The surface of dUTP diphosphatase addressed here poses a problem of mixed charge. Acidic and basic side chains lie close together, largely on loops, among a few nonpolar groups and stretches of exposed backbone. A binder has to complement each patch without clashing with its neighbours.

Target sequence: MIKIKLTHPDCMPKIGSEEAAGMDLRAFFGTNPNSDLRAIAPGKSLMIDTGVAMEIPQGWVGIVVPRSSLGKRKLMIANTAGVIDSDYRGTIKMNLFNYGSELQTLENFERLCQIVIVPHYSTHHFEIVDELEETVRGEGGFGSSGSK

Starting antibody Fv: VH: DVQLQESGPSLVKPSQTLSLTCSVTGDVSKVYEWSWIRKFPGNRLEYMGFVDSHDETGYNPSLKSRISITRDTSKNQYYLDLNSVTTEDTATYYCANLRDGYWGQGTLVTVSA VL: DIVLTQSPATLSVTPGNSVSLSCRASQSVLIAIHWYQQKSHESPRLLIKYANILMSGIPSRFSGSGSGTDFTLSINSVETEDFGMYFCQQDLFDNPTFGGGTKLEIK

All structures and binding effects described here come from a predictive model, not from measurement. Residues are numbered sequentially along each chain rather than by an antibody scheme. Each round makes substitutions in the parent sequence, the best design up to that point, and is compared with it.

Round 1 tests light-chain D94E in CDR-L3. The aspartate touches target K14, bonds backbone to backbone with I15 and G16, and forms a salt bridge with R111, while lying near the like-charged D24. By the model, binding is about equally likely, and the parent sequence stays. Glutamate keeps the I15 bond and the R111 bridge, which may make the two acids interchangeable here.

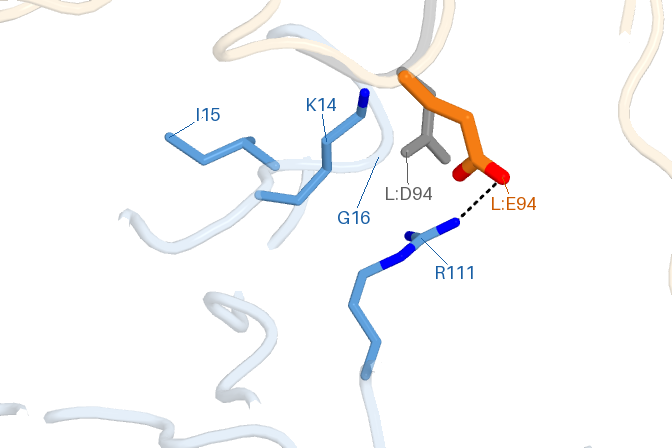
Light-chain D94E beside target K14, I15, G16 and R111, with the old side chain gray, the new one orange and target residues blue. The close-ups each come from a single predicted structure, whose polar contacts are dashed; the text follows the consensus of the predictions, so the two can differ.

Round 2 makes light-chain Y50W in CDR-L2, where tyrosine rests against target P9 and M12. The model sees no real change, so tyrosine stays. Tryptophan covers the same residues and hydrogen-bonds to target D10, but heavy-chain R99 loses contact with D10, possibly offsetting the gain.

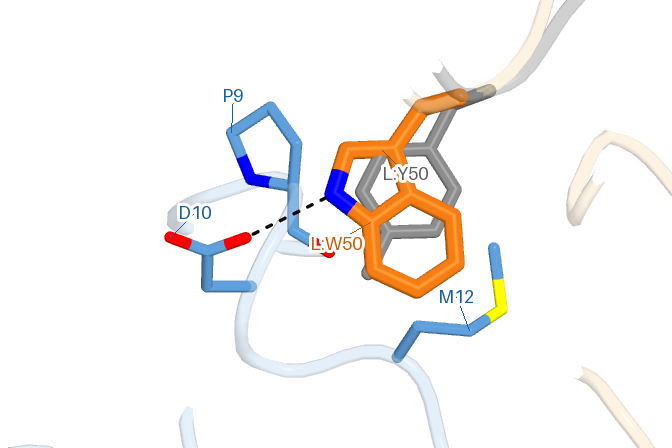
Light-chain Y50W with target P9, D10 and M12.

Round 3 combines heavy-chain Y32P with light-chain L92V. Y32, in CDR-H1, lies against target E107, while L92, in CDR-L3, touches I15 and bonds to its backbone. The model rates the pair less likely to bind, and it is dropped. Valine preserves the I15 contacts, whereas proline hardly reaches E107, and light-chain D1 loses its hydrogen bond to target E18. These losses are plausible causes, though neither substitution is tested alone.

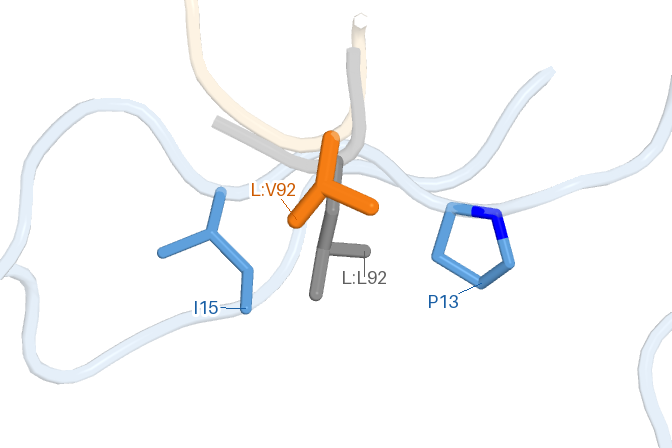
Light-chain L92V with target P13 and I15.

In round 4, heavy-chain F50Y alters a CDR-H2 residue that only grazes target R111. The predicted likelihood of binding holds steady, and the parent sequence is retained. The added hydroxyl hydrogen-bonds to R111, but that arginine already pairs with light-chain D94 and may gain little from another partner.

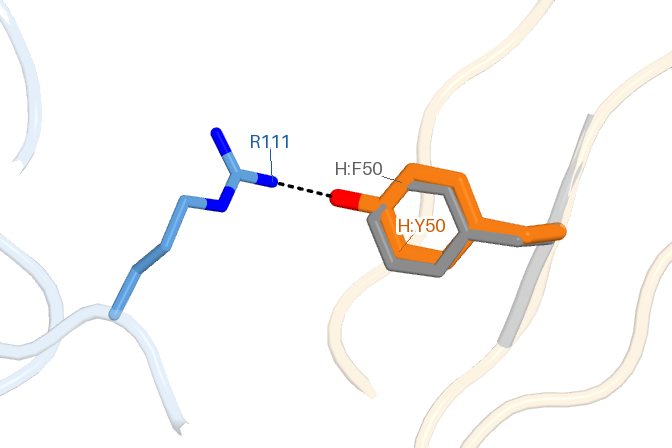
Heavy-chain F50Y with target R111.

Round 5 pairs heavy-chain H54W with light-chain Y50F. H54, in CDR-H2, contacts target R73 and hydrogen-bonds to E110, while Y50 covers P9 and M12. This variant is far less likely to bind, by the model, and is discarded. It cannot be placed reliably on the target, so there are no new contacts to read. Tryptophan may be too bulky for the histidine's site, but the two effects cannot be separated.

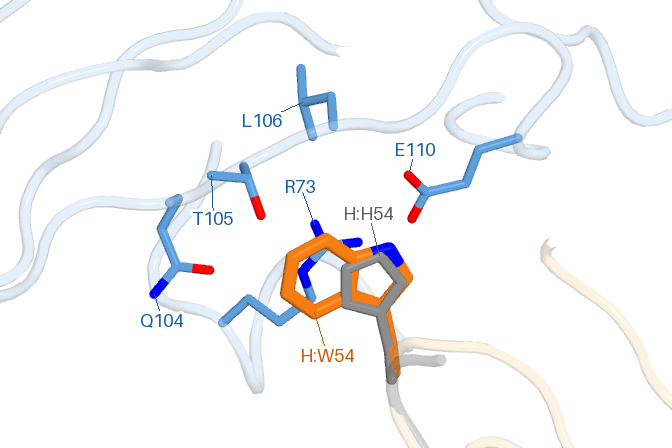
Heavy-chain H54W with target R73, Q104, T105, L106 and E110.

Round 6 introduces heavy-chain Y32R and light-chain I31D, replacing the tyrosine against target E107 and a CDR-L1 isoleucine against M12. The model finds this design more likely to bind, and it becomes the parent sequence. Arginine keeps the E107 contact and adds a salt bridge to target D36, a sensible match for an acidic patch. Aspartate makes little contact with M12, but light-chain L30 and A32 take over there. The new bridge is a plausible explanation, although the gain belongs to the pair.

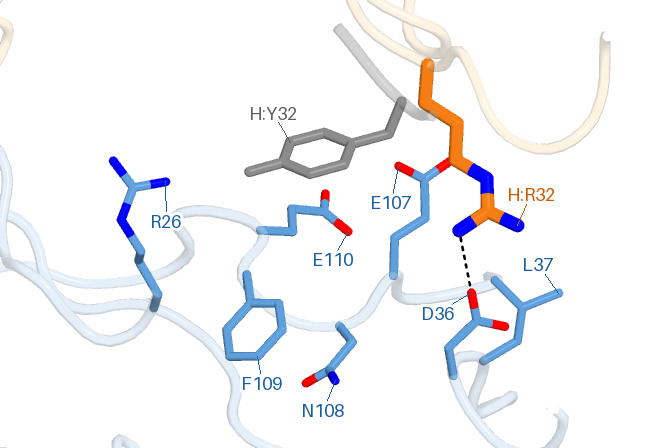
Heavy-chain Y32R among target residues including D36, L37 and E107.

Round 7 tests light-chain L30F/D94E. L30 touches target M12, and D94 engages K14, I15, G16 and R111. Binding is predicted to be no more or less likely, and neither substitution is kept. Phenylalanine extends to target I4, while glutamate retains the R111 bridge but loses the K14 contact. The wider nonpolar contact brings no evident net benefit.

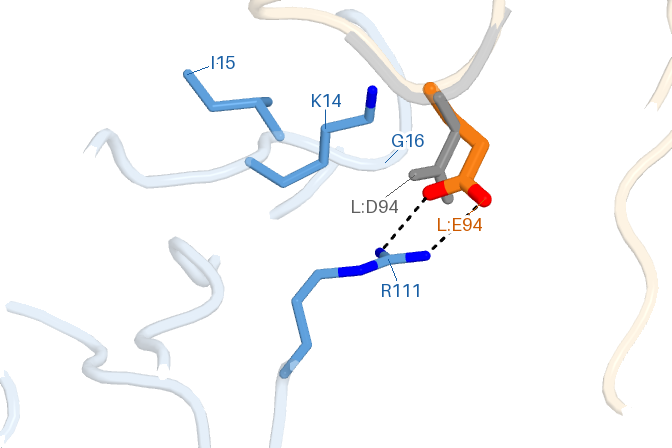
Light-chain D94E with target K14, I15, G16 and R111.

Round 8 combines heavy-chain R32P with light-chain Y50F. R32 bridges to target D36 and touches E107; Y50, in this parent sequence, hydrogen-bonds to D10 as well as covering P9 and M12. The modelled likelihood of binding falls, so both original residues stay. Proline gives up the salt bridge and most of the E107 contact, and phenylalanine lacks the hydroxyl that bonds to D10. Either loss could contribute.

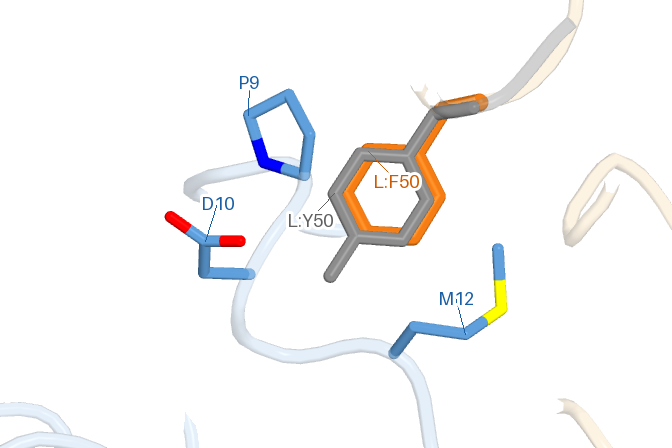
Light-chain Y50F with target P9, D10 and M12.

Round 9 makes light-chain P96E, at a CDR-L3 position with no consistent target contact. By the model, the variant is more likely to bind, and it becomes the parent sequence. Glutamate forms a salt bridge with target K14. With no other substitution present, the gain can be assigned to this one, probably because it adds a complementary charge without sacrificing a contact.

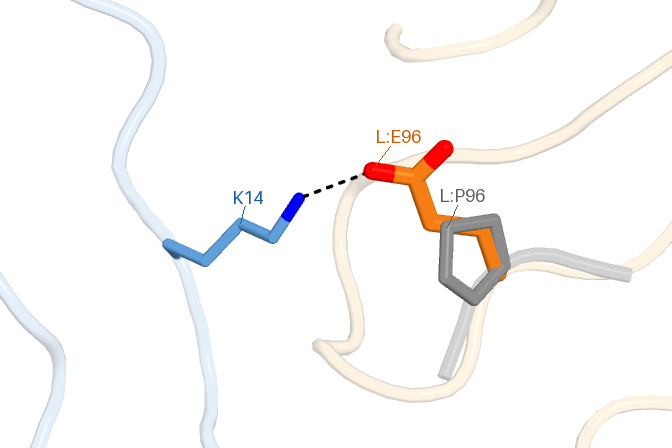
Light-chain P96E with target K14.

Round 10 tests light-chain Y50L/D94R, replacing the tyrosine over target P9, D10 and M12 and the aspartate paired with R111. The model judges binding far less likely, and the pair is rejected. Leucine keeps P9 and M12 but loses D10. Arginine finds a salt bridge with target D24, yet brings positive charge close to R67 and R111. That repulsion and the lost D10 bond probably outweigh the new pairing.

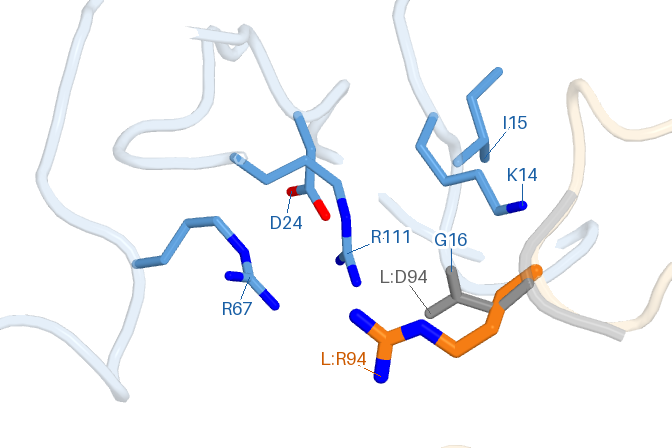
Light-chain D94R with target residues including D24, R67 and R111.

In round 11, heavy-chain E56Q neutralizes a CDR-H2 residue that forms a salt bridge with target R67. The prediction is essentially unchanged, and glutamate stays. Glutamine instead touches and hydrogen-bonds to target S69, suggesting that a neutral polar contact can stand in for the charged one.

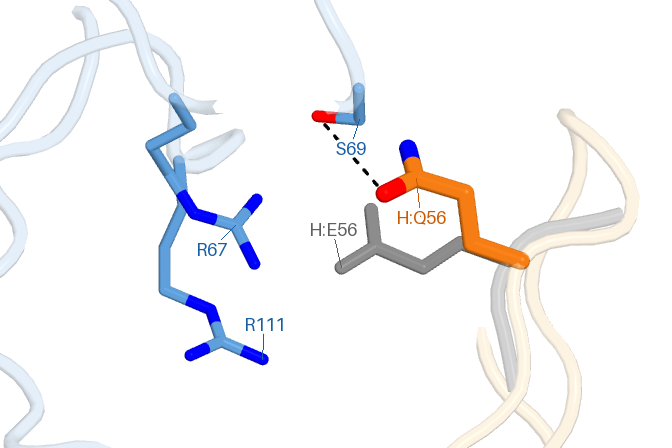
Heavy-chain E56Q with target R67, S69 and R111.

Round 12 combines heavy-chain R99I with light-chain E96V. R99, in CDR-H3, now sits near the like-charged target R26, and E96 pairs with K14. The variant is less likely to bind, by the model, and is set aside. Neither new residue holds a contact with the target. Any relief of repulsion seems insufficient to pay for the lost K14 bridge, consistent with round 9.

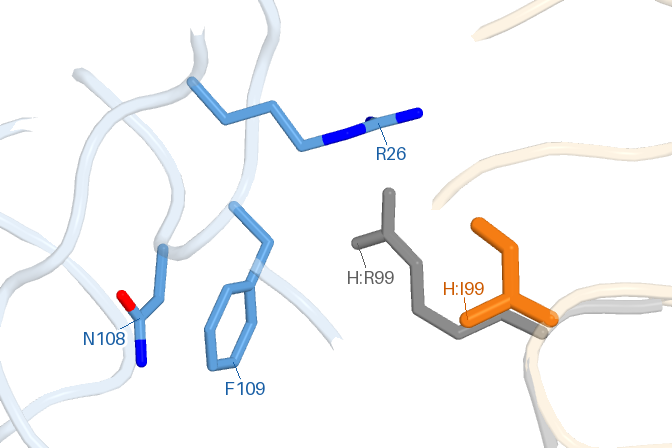
Heavy-chain R99I with target R26, N108 and F109.

Round 13 pairs heavy-chain R99Q with light-chain F93R. R99 lies near target R26, while F93, in CDR-L3, rests against I15 and S17. Predicted binding becomes less likely, and the parent sequence stands. Glutamine has no lasting target contact, arginine retains only I15, and light-chain D1 loses its bond to target E18. The aromatic ring may fit this loop better, although a cost from replacing R99 cannot be excluded.

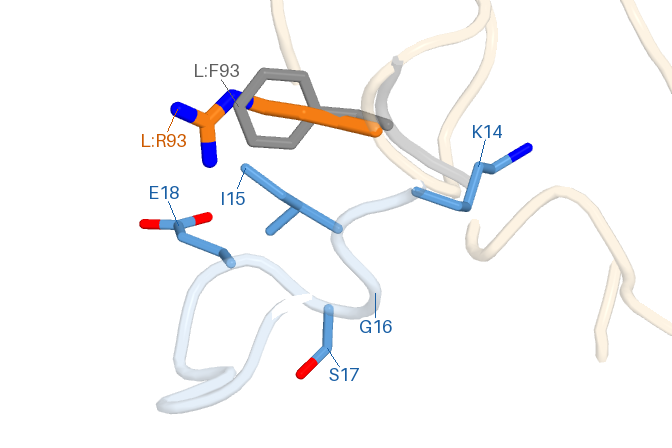
Light-chain F93R with the target loop from K14 to E18.

Round 14 makes light-chain D94T, replacing the acid that bridges to target R111 and lies along K14, I15 and G16. The model rates the two designs about level, so aspartate stays. Threonine loses the bridge but adds a hydrogen bond to the I15 backbone, and heavy-chain E56 picks up R111. This compensation may explain why a neutral residue is tolerated.

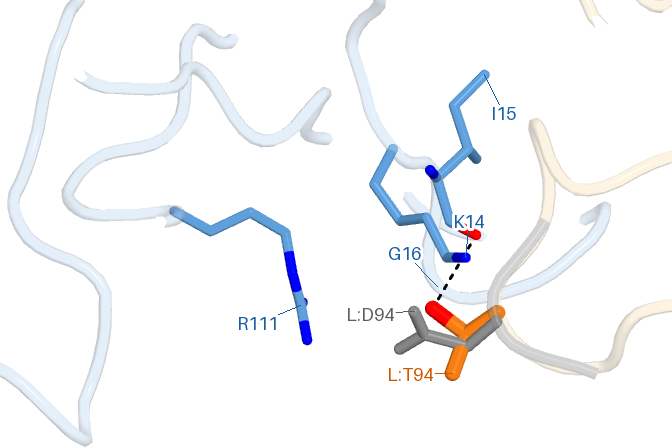
Light-chain D94T with target K14, I15, G16 and R111.

Round 15 tests heavy-chain S53L with light-chain Y50E. S53, in CDR-H2, hydrogen-bonds to target E107, and Y50 bonds to D10 while covering P9 and M12. The model makes this pair less likely to bind, and it is not kept. Leucine touches E107 but cannot replace the hydroxyl's bond. Glutamate loses P9 and puts negative charge beside D10. Both changes look chemically unfavorable, and their shares are unknown.

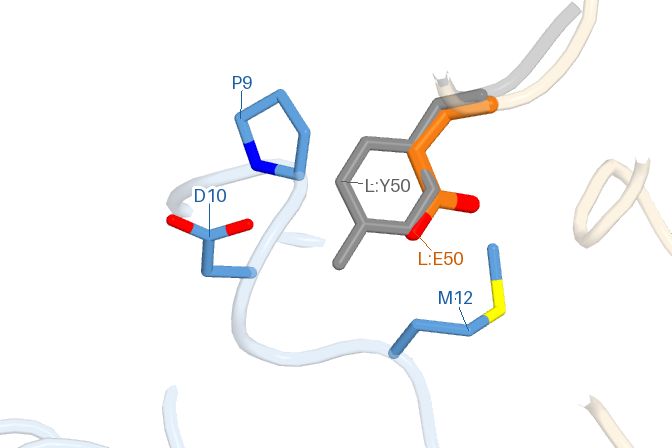
Light-chain Y50E with target P9, D10 and M12.

Round 16 combines heavy-chain D52N with light-chain D94E. D52, in CDR-H2, has no persistent target contact, while D94 engages target K14, I15, G16 and R111. Binding is more likely, by the model, and this design becomes the parent sequence. Asparagine also makes no regular contact, and glutamate reproduces those of aspartate, so the contacts do not explain the gain. Removing a negative charge from a loop facing target E107 and E110 might help, but D52N is not tested alone.

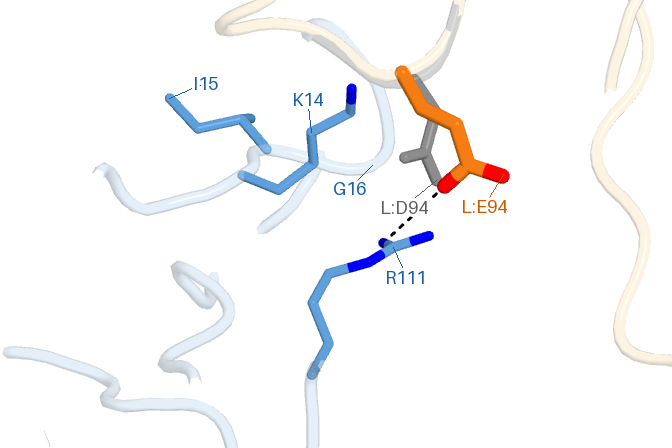
Light-chain D94E alongside target K14, I15, G16 and R111.

Round 17 makes light-chain K49R, at a framework lysine that forms a salt bridge with target D10. The modelled likelihood of binding is much the same, and lysine stays. Arginine forms the same bridge, suggesting that either positive side chain serves.

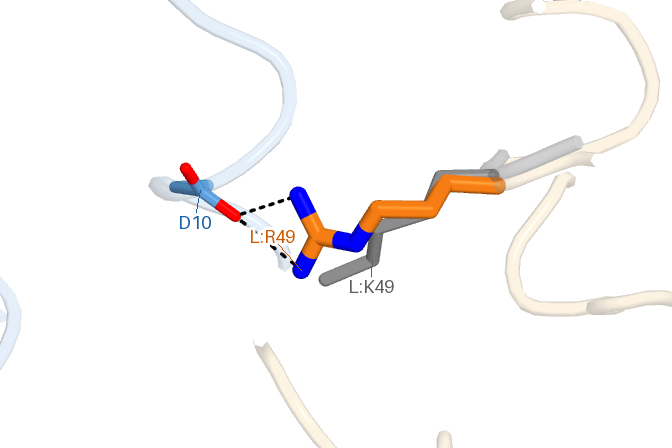
Light-chain K49R with target D10.

The best design overall is that of round 16, carrying heavy-chain Y32R/D52N and light-chain I31D/D94E/P96E. By the model, it is far more likely to bind than the starting antibody, and its interface is predicted with confidence.

Final sequence: VH: DVQLQESGPSLVKPSQTLSLTCSVTGDVSKVREWSWIRKFPGNRLEYMGFVNSHDETGYNPSLKSRISITRDTSKNQYYLDLNSVTTEDTATYYCANLRDGYWGQGTLVTVSA VL: DIVLTQSPATLSVTPGNSVSLSCRASQSVLDAIHWYQQKSHESPRLLIKYANILMSGIPSRFSGSGSGTDFTLSINSVETEDFGMYFCQQDLFENETFGGGTKLEIK

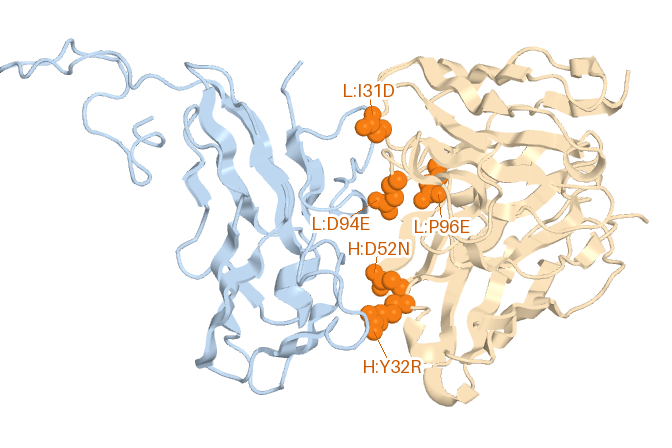
The final complex, with the target pale blue, the binder pale orange and side chains that differ from the start as orange spheres.

The predictions favor a binder that matches charge patch by patch. The clearest single gain is an acid at light-chain 96, facing target K14. An arginine at heavy-chain 32, reaching D36 and E107, and lysine or arginine at light-chain 49, facing D10, complement the acidic patches. Light-chain 94 bonds to the I15 backbone and accepts aspartate, glutamate or threonine near R111, while heavy-chain 56 accepts glutamate or glutamine.

Around these charges, the predictions favor an aromatic hydrogen-bond donor, tyrosine or tryptophan, at light-chain 50 over target P9, D10 and M12. The best design also keeps nonpolar light-chain L30, A32, I53, L92 and F93 along the P9 to E18 stretch, with heavy-chain S53 and H54 hydrogen-bonding to E107 and E110.

The changes to avoid are inferred from combined substitutions and are therefore less certain. They are like charges at light-chain 94 near R111 or light-chain 50 near D10, proline at heavy-chain 32, tryptophan at heavy-chain 54, and loss of the light-chain 93 ring or the light-chain 96 acid.